# Substitutions in an antibody Fv against a RelE/ParE family toxin

The target is a type II toxin-antitoxin system RelE/ParE family toxin: MYRVEVKPSVWKDLRRLPAGMVARIRRWIDSLASNPFPNQCVKLSNAERLWRIRVGDYRIVYEVDTAARLVIVYYVRHRREVYRGI

The starting Fv, numbered sequentially along each chain, is: VH: QVQLQQSGPRLVRPSQTLSLTCAISGDSISHMWYSWSWIRQSPSRGLEWLGRTYSKSPEYNDYAVSVKSRITVNPDTSRNQFTLQLNSVTPEDTALYYCAREGLGDRDSIGTFRYWGQGTLVTVSS VL: QSALTQPASVSGSPGQSITISCTGTSSDFGRYGYVSWYQQHPDKAPKVLLYEVSKRASGVSSRFSGSKSGNTASLTISGLQAEDQADYHCSSDTSSGLIVFGGGTKLTVL

Structure prediction before any mutation:
Amino acid sequence: MYRVEVKPSVWKDLRRLPAGMVARIRRWIDSLASNPFPNQCVKLSNAERLWRIRVGDYRIVYEVDTAARLVIVYYVRHRREVYRGI
Amino acid sequence: QVQLQQSGPRLVRPSQTLSLTCAISGDSISHMWYSWSWIRQSPSRGLEWLGRTYSKSPEYNDYAVSVKSRITVNPDTSRNQFTLQLNSVTPEDTALYYCAREGLGDRDSIGTFRYWGQGTLVTVSS
Amino acid sequence: QSALTQPASVSGSPGQSITISCTGTSSDFGRYGYVSWYQQHPDKAPKVLLYEVSKRASGVSSRFSGSKSGNTASLTISGLQAEDQADYHCSSDTSSGLIVFGGGTKLTVL
């Protein structure tokens, strides 16, 4: 099992979403503990350790450290705004 | 069962630092779907939210504008607790102080405080 | 600085309905209506009644209901009972992510 952590930016991002979308995104983030590389994930080509998952019009961007068995979720943003904070 | 237990001195002199501790049982301070807040209450101002910590990164904490220059909320993950430090207190900081768990999501909705500490009345007086 | 405005006191007789208002600016309430209501009896911590404007917390009577129109949220208590005598507070997750509370309302049951 991986330890999953979120950055405070994730909390700030989720405050701007309706509760139904928040619930969907939380379920995906929780699932990263058992599988940090689901079939839907995509490695970000301009970053060594960053991955994304699509949830509707939003993207979950996270880092995986396989040696430490740690997942760090960085932000949840609209597909047009991904990469602005990295 | 989630429980928040407060401790700290009840009398503080003006200009000193008010420090309070909130110990968490039945939950982890590092739980990614909660943040941890301090709230105070006085007859003249009612309930007043002071700030929150997201546990591991205090530079990302949020603080109320009215106290932002004087407040620090520090998580201590090894002891499963968090502290309030309020510097340069005056008699206007006399209040009943609470810690509380703040939710994000459908179980504990955004900005909702389901679990509260018992409260600590802090008097600022010479 | 004032956050949300509530009446200082309201009163009602057993069996009646009362409504407590909570008014702020549009930025005080944010886009998605994350308004909560708390009941506080003397010498006790607040207890959440409602969240997301109108959803009741677990174990809260259906006599408690909530709504919001524009920049005013409302708590309605129907079928007033003596144990409803308490202070009531609203709170909001603002557009900036900071929390604001109302000034509180003392409910007296006559």

All structures and outcomes here are predicted, and none rests on a measurement.

(1) The variant with heavy-chain Y34F, L104V and D106N is predicted to perform far worse against the target than its parent, the starting Fv. In the parent, L104 in CDR-H3 rests against target W11 and L14, while heavy-chain Y34 and D106 only graze target W11 and R26, respectively. The shorter valine may fail to reach this hydrophobic patch, but the variant yields no reliable complex in which to check. The parent stays.

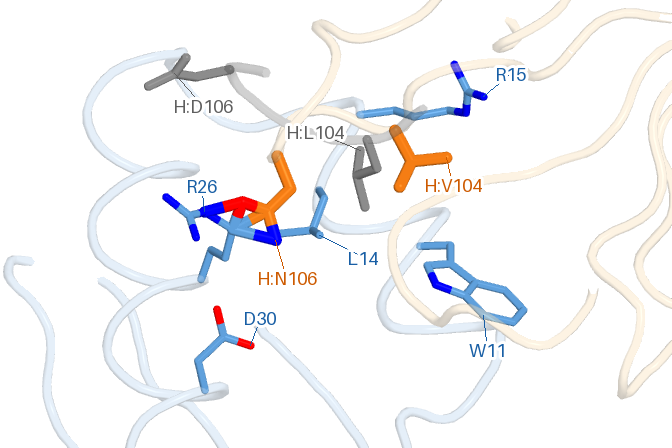
Heavy-chain L104V and D106N near target W11, L14 and R26, with old side chains gray, new ones orange and target residues blue. Throughout, dashed lines are the polar contacts of just the one model drawn; the text follows the consensus of the predictions, so the two can differ.

(2) The variant with heavy-chain I110Q and light-chain R31S looks, in prediction, like a better binder than the parent. Glutamine in CDR-H3 lies against target R15, as isoleucine does. In CDR-L1, an arginine with no lasting contact gives way to a serine that brushes target R16. A polar neighbor and less positive charge plausibly suit these target arginines, although the contacts change little. This variant becomes the parent.

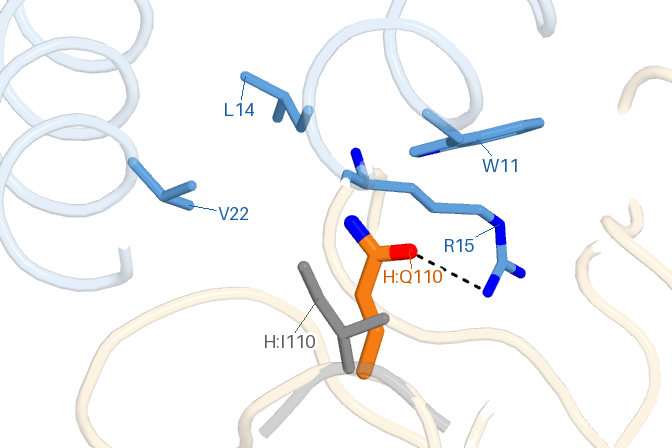
Heavy-chain I110Q near target W11, L14 and R15.

(3) The computed consequence of heavy-chain W33K with light-chain S31D is greatly weakened binding. W33 in CDR-H1 covers target L14, R26 and I29 and hydrogen-bonds to target D30, whereas light-chain S31 is peripheral. No dependable complex emerges. Loss of the broad indole ring, which lysine cannot imitate, is the likelier cause. Neither substitution is kept.

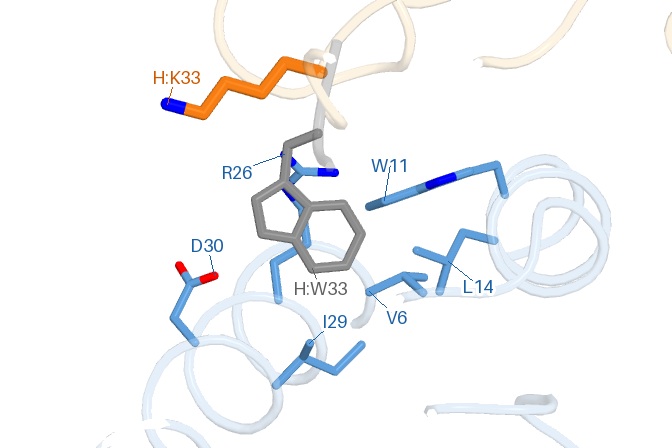
Heavy-chain W33K near target L14, R26, I29 and D30.

(4) One would expect the variant with heavy-chain Y60F and light-chain Y32R to bind more weakly than the parent. F60 in CDR-H2 stays on target P8 and adds a hydrogen bond from its backbone to target K12. R32 in CDR-L1 retains the tyrosine's contacts with target R16, L17 and P18 and bonds to the backbone of target R15. These gains do not explain the decline, though placing an arginine beside target arginines may be costly. The parent stays.

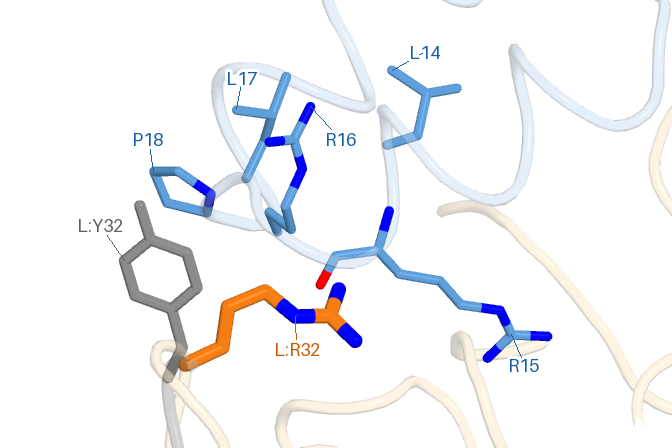
Light-chain Y32R near target R15, R16, L17 and P18.

(5) The heavy-chain S57M and Y60I variant is predicted to perform worse than the parent. Both CDR-H2 positions remain on target P8, with methionine also reaching target W11 and isoleucine target K12. Meanwhile heavy-chain M32 loses contact with target D30. The new side chains may disturb the neighboring fit, but the cause is unclear, and both are discarded.

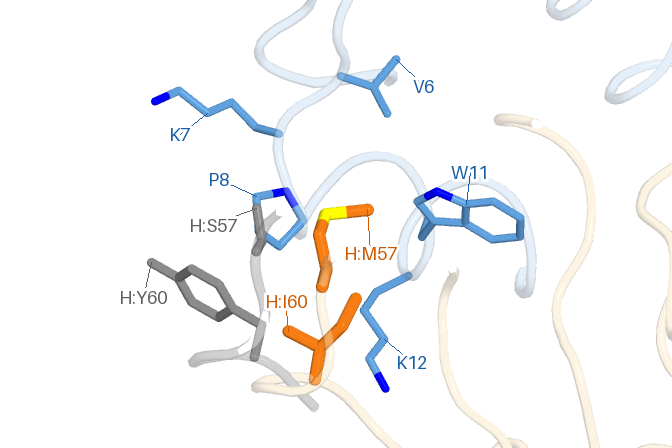
Heavy-chain S57M and Y60I near target P8, W11 and K12.

(6) As modelled, the heavy-chain M32Y and R107D variant looks like a better binder than the parent. M32 in CDR-H1 touches target V4, V6, I29 and D30, and its backbone bonds to target W11. Tyrosine instead lies along the target strand at V4, E5 and V6 and hydrogen-bonds to D30. Heavy-chain Q110 gains a bond to the backbone of target W11, although heavy-chain L104 loses contact with that residue. Position 107 in CDR-H3 stays clear of the target, but its charge reversal could help near so many target arginines. Both substitutions are carried forward.

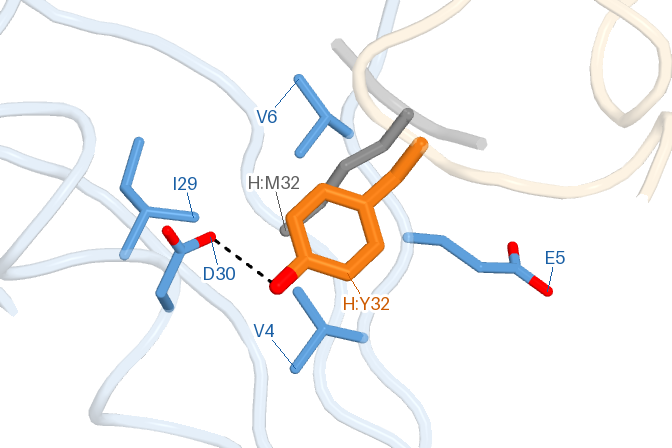
Heavy-chain M32Y near target V4, E5, V6 and D30.

(7) The predicted consequence of heavy-chain Y32M and K56Q with light-chain D93Y is weakened binding. Methionine recovers its earlier contacts but gives up the hydrogen bond to target D30, and Q56 in CDR-H2 loses a faint contact with target E5. In CDR-L3, Y93 replaces a salt bridge to target R15 with packing and a hydrogen bond, perhaps a poor exchange beside a charged group. Any of these could contribute, and the parent stays.

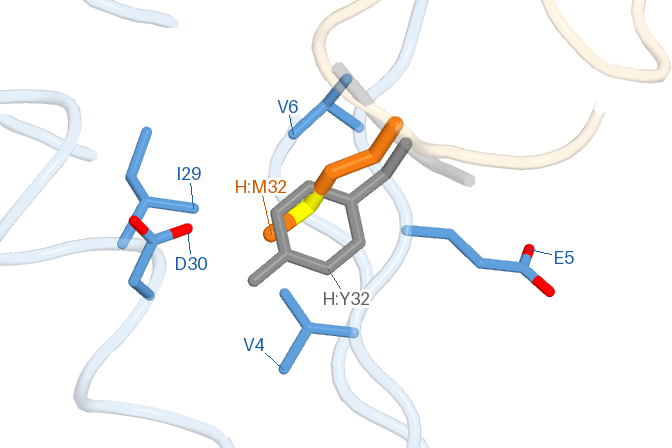
Heavy-chain Y32M near target V4, V6, I29 and D30.

(8) One would expect the heavy-chain Y32M and Q110P variant to bind less tightly than the parent. Position 32 again loses its bond to target D30. Proline still touches target R15 but cannot reproduce the glutamine's hydrogen bonds to the backbone of target W11 and R15. New salt bridges, from heavy-chain K56 to target E5 and heavy-chain E102 to target R15, apparently do not compensate. The variant is dropped.

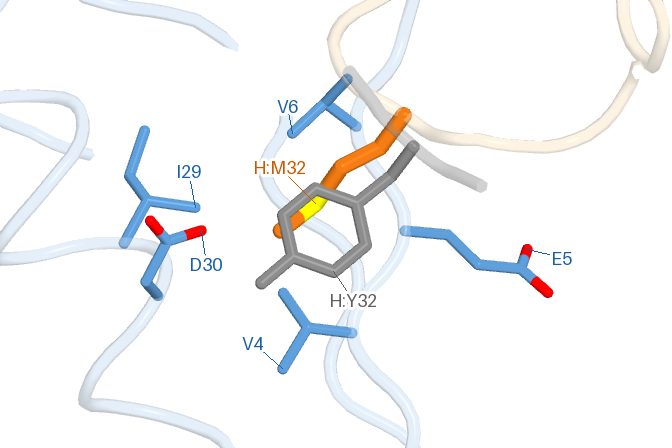
Heavy-chain Y32M beside target V4, E5, V6 and D30.

(9) The variant with heavy-chain L104E and light-chain Y34E is predicted to perform far worse than the parent. E104 loses the hydrogen bond from the leucine's backbone to target R26 and only skims target V22 and R26. E34 in CDR-L1 loses the tyrosine's packing against target A19 and its bond to that residue's backbone. Negative charge seems unhelpful where the local surface is largely nonpolar. The parent stays.

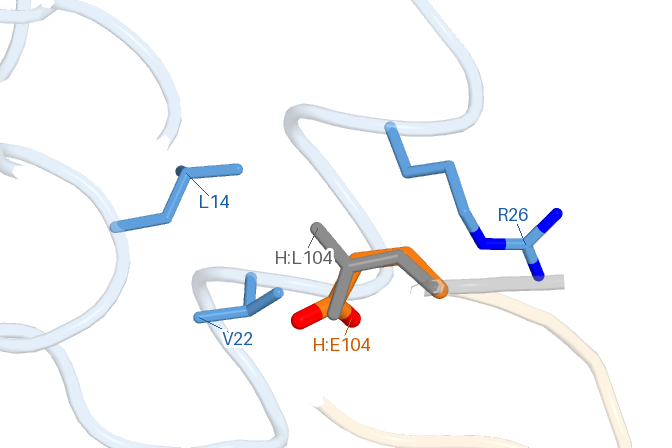
Heavy-chain L104E near target L14, V22 and R26.

(10) In prediction, the variant with heavy-chain S57T and light-chain S95N looks like neither a better nor a worse binder than the parent. Threonine meets target P8 as serine does, and asparagine in CDR-L3 only brushes target R15 and R16. These modest polar exchanges appear to be tolerated, but they are not carried forward.

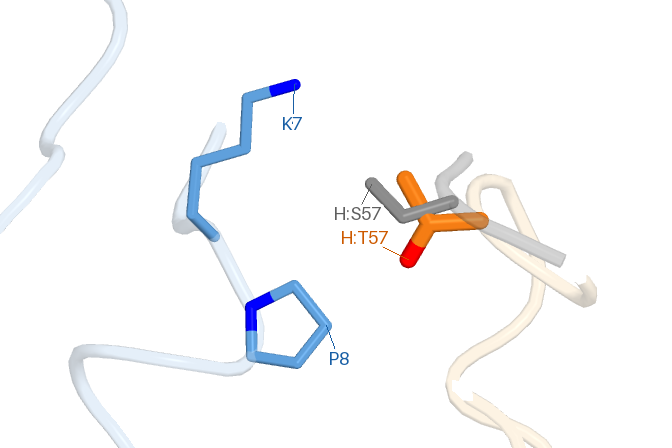
Heavy-chain S57T near target K7 and P8.

(11) The computed consequence of heavy-chain W33R and S35M is much weaker binding. In the parent's CDR-H1, W33 contacts target V6, L14, R26 and I29 and bonds to target D30, while S35 sits against target W11. The variant cannot be placed reliably on the target. Arginine probably suits the tryptophan's site as poorly as lysine does, and methionine may add crowding. The parent stays.

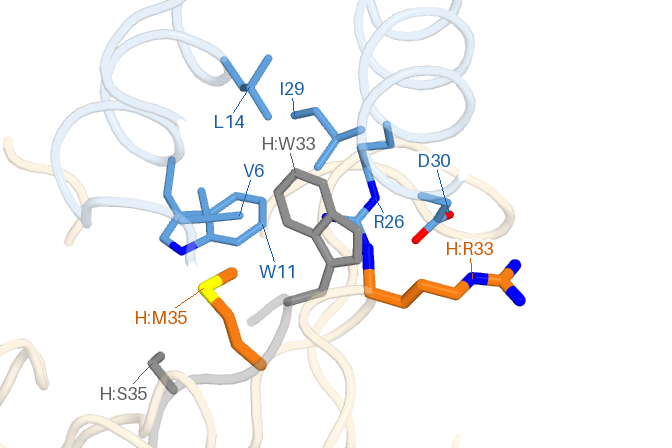
Heavy-chain W33R and S35M near target V6, W11, L14, R26, I29 and D30.

(12) One would expect the variant with heavy-chain L104W and light-chain A57P and S95Y to bind more tightly than the parent. W104 keeps the bond from its backbone to target R26 and spreads across target W11, L14, V22 and R26. Light-chain position 57, in CDR-L2, remains out of contact, and Y95 only grazes target R15, as serine does. Burial of the large ring against the target's helical residues is the likeliest explanation, although it is not tested alone. This variant becomes the parent.

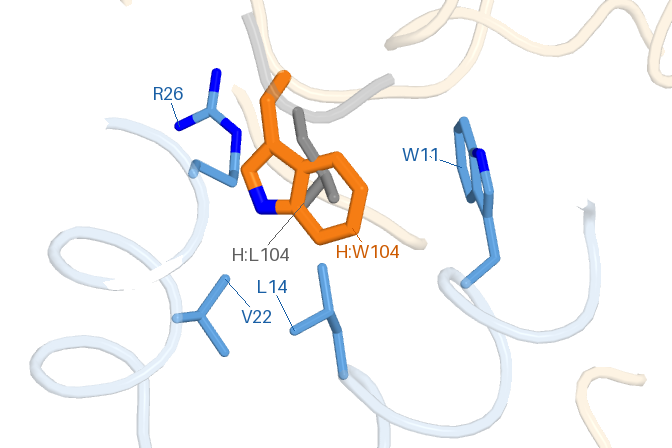
Heavy-chain L104W near target W11, L14, V22 and R26.

(13) The heavy-chain K56R and W104L variant is predicted to perform worse than the parent. Arginine preserves both the salt bridge to target E5 and the proximity to the like-charged target R3. Leucine keeps its backbone bond to target R26 but forfeits the tryptophan's packing. This supports the value of a large ring at position 104, though K56R may also contribute. The parent stays.

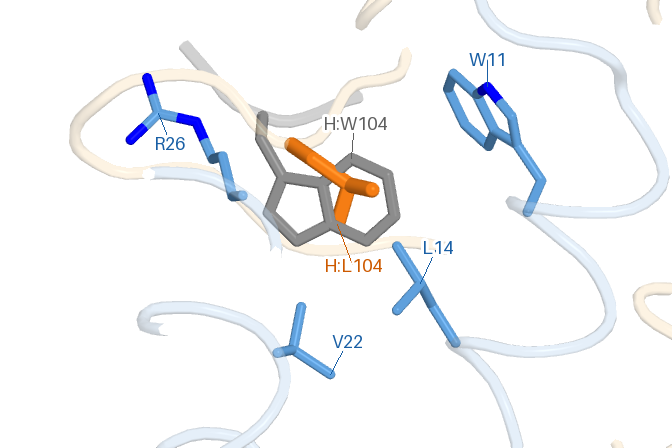
Heavy-chain W104L near target W11, L14, V22 and R26.

(14) As modelled, the light-chain Y32I, D93E and G97Y variant looks like a worse binder than the parent. Isoleucine holds target R16 and L17 but no longer reaches P18. In CDR-L3, E93 retains the salt bridge to target R15, and Y97 presses against target K12 and R15 where glycine hardly makes contact. Heavy-chain Q110 loses its bond to the backbone of target W11, possibly because of the added bulk nearby. The variant is dropped.

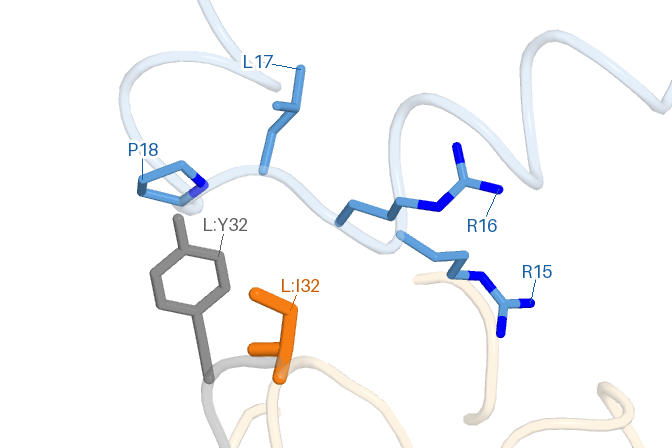
Light-chain Y32I near target R16, L17 and P18.

(15) The predicted consequence of heavy-chain W104D with light-chain Y95Q is greatly weakened binding. Aspartate gains a salt bridge to target R26 but abandons the packing on target W11, L14 and V22, while Q95 remains peripheral. Heavy-chain W33 also loses target V6, and light-chain Y34 its bond to target A19. An ion pair seems a poor substitute for buried hydrophobic surface here. The parent stays.

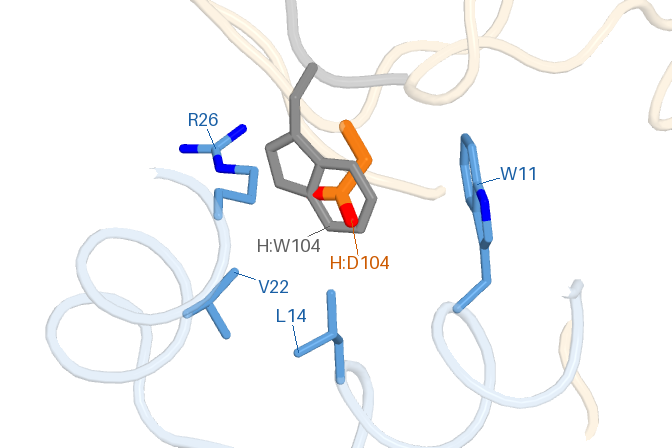
Heavy-chain W104D near target W11, L14, V22 and R26.

(16) One would expect the heavy-chain S35D and W104P variant to bind far more weakly than the parent. Both original residues touch target W11, and no trustworthy complex forms once they are replaced. Aspartate would put a charge against that aromatic ring, while proline would remove packing surface and could distort CDR-H3. Neither is kept.

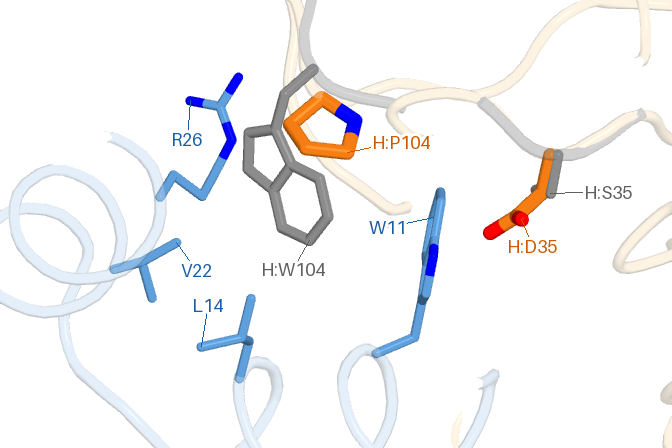
Heavy-chain W104P and S35D, laid onto the parent's pose, near target W11, L14, V22 and R26.

(17) The heavy-chain Y32F and K56P variant is predicted to perform far worse than the parent. Phenylalanine keeps target V4 and V6 but, lacking the hydroxyl, loses the bond to D30, and its contact with E5 also goes. Proline removes the salt bridge to target E5 and may reshape CDR-H2. The two effects cannot be separated, and the parent stays.

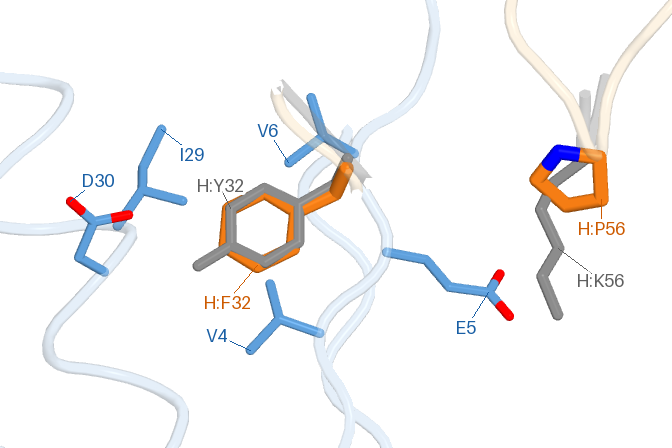
Heavy-chain Y32F and K56P near target V4, E5, V6 and D30.

(18) The variant with heavy-chain S35W and R52D and light-chain S31M looks, in prediction, like a much worse binder than the parent. W35 reaches target P8 as well as W11, D52 in CDR-H2 removes a positive charge near target R15, and M31 settles against target R16. However, heavy-chain W33 loses target V6, and heavy-chain Q110 its bond to target W11. A bulky residue at position 35 may shift the surrounding fit. The variant is dropped.

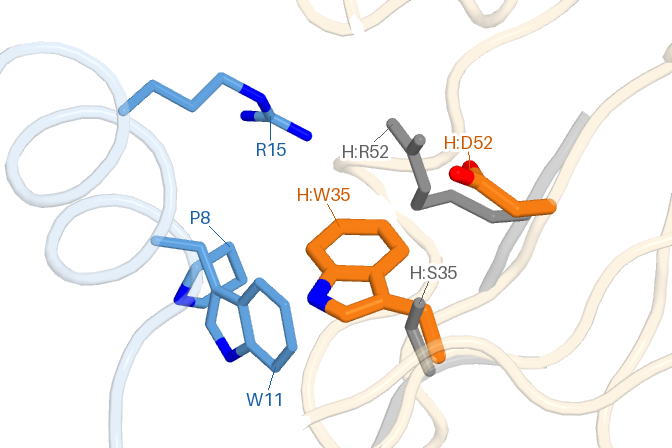
Heavy-chain S35W and R52D near target P8, W11 and R15.

The best design overall is variant 12, which has a confidently modelled interface and is predicted to bind far better than the starting Fv. It carries heavy-chain M32Y, L104W, R107D and I110Q, and light-chain R31S, A57P and S95Y.

Its sequence is: VH: QVQLQQSGPRLVRPSQTLSLTCAISGDSISHYWYSWSWIRQSPSRGLEWLGRTYSKSPEYNDYAVSVKSRITVNPDTSRNQFTLQLNSVTPEDTALYYCAREGWGDDDSQGTFRYWGQGTLVTVSS VL: QSALTQPASVSGSPGQSITISCTGTSSDFGSYGYVSWYQQHPDKAPKVLLYEVSKRPSGVSSRFSGSKSGNTASLTISGLQAEDQADYHCSSDTYSGLIVFGGGTKLTVL

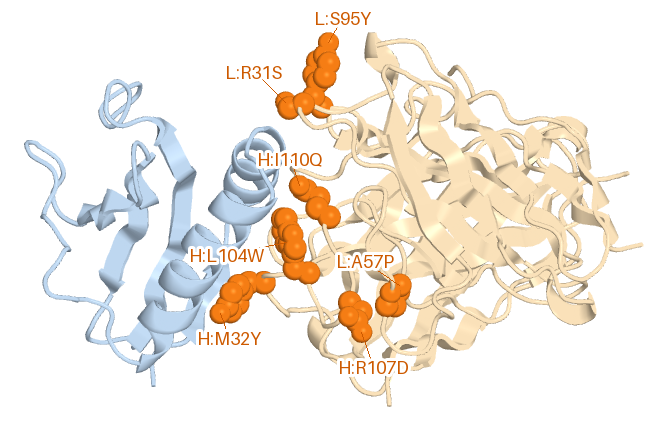
The final complex, with the target pale blue, the binder pale orange and side chains that differ from the start as orange spheres.

The predictions favor a core of heavy-chain aromatic residues: Y32 along the target strand from V4 to V6, W33 against target V6, L14, R26 and I29, and W104 across target W11, L14, V22 and R26. The first two also hydrogen-bond to target D30, so rings with a polar group seem best suited there. Around this core, the favored heavy chain has a small residue at 35, serine or threonine at 57 and tyrosine at 60 against target P8, lysine at 56 for target E5, and glutamine at 110 for the backbone of target W11. The favored light chain keeps Y32 and Y34 along target R16 to A19, with D93 paired to target R15.

Because every variant combines substitutions, these preferences are inferences. The predictions argue against charged replacements for heavy-chain W33 or W104, proline at heavy-chain 56, 104 or 110, bulk at heavy-chain 35, and crowding or added positive charge around target R15. They favor covering the target's hydrophobic surface while keeping the hydrogen bonds at its edge.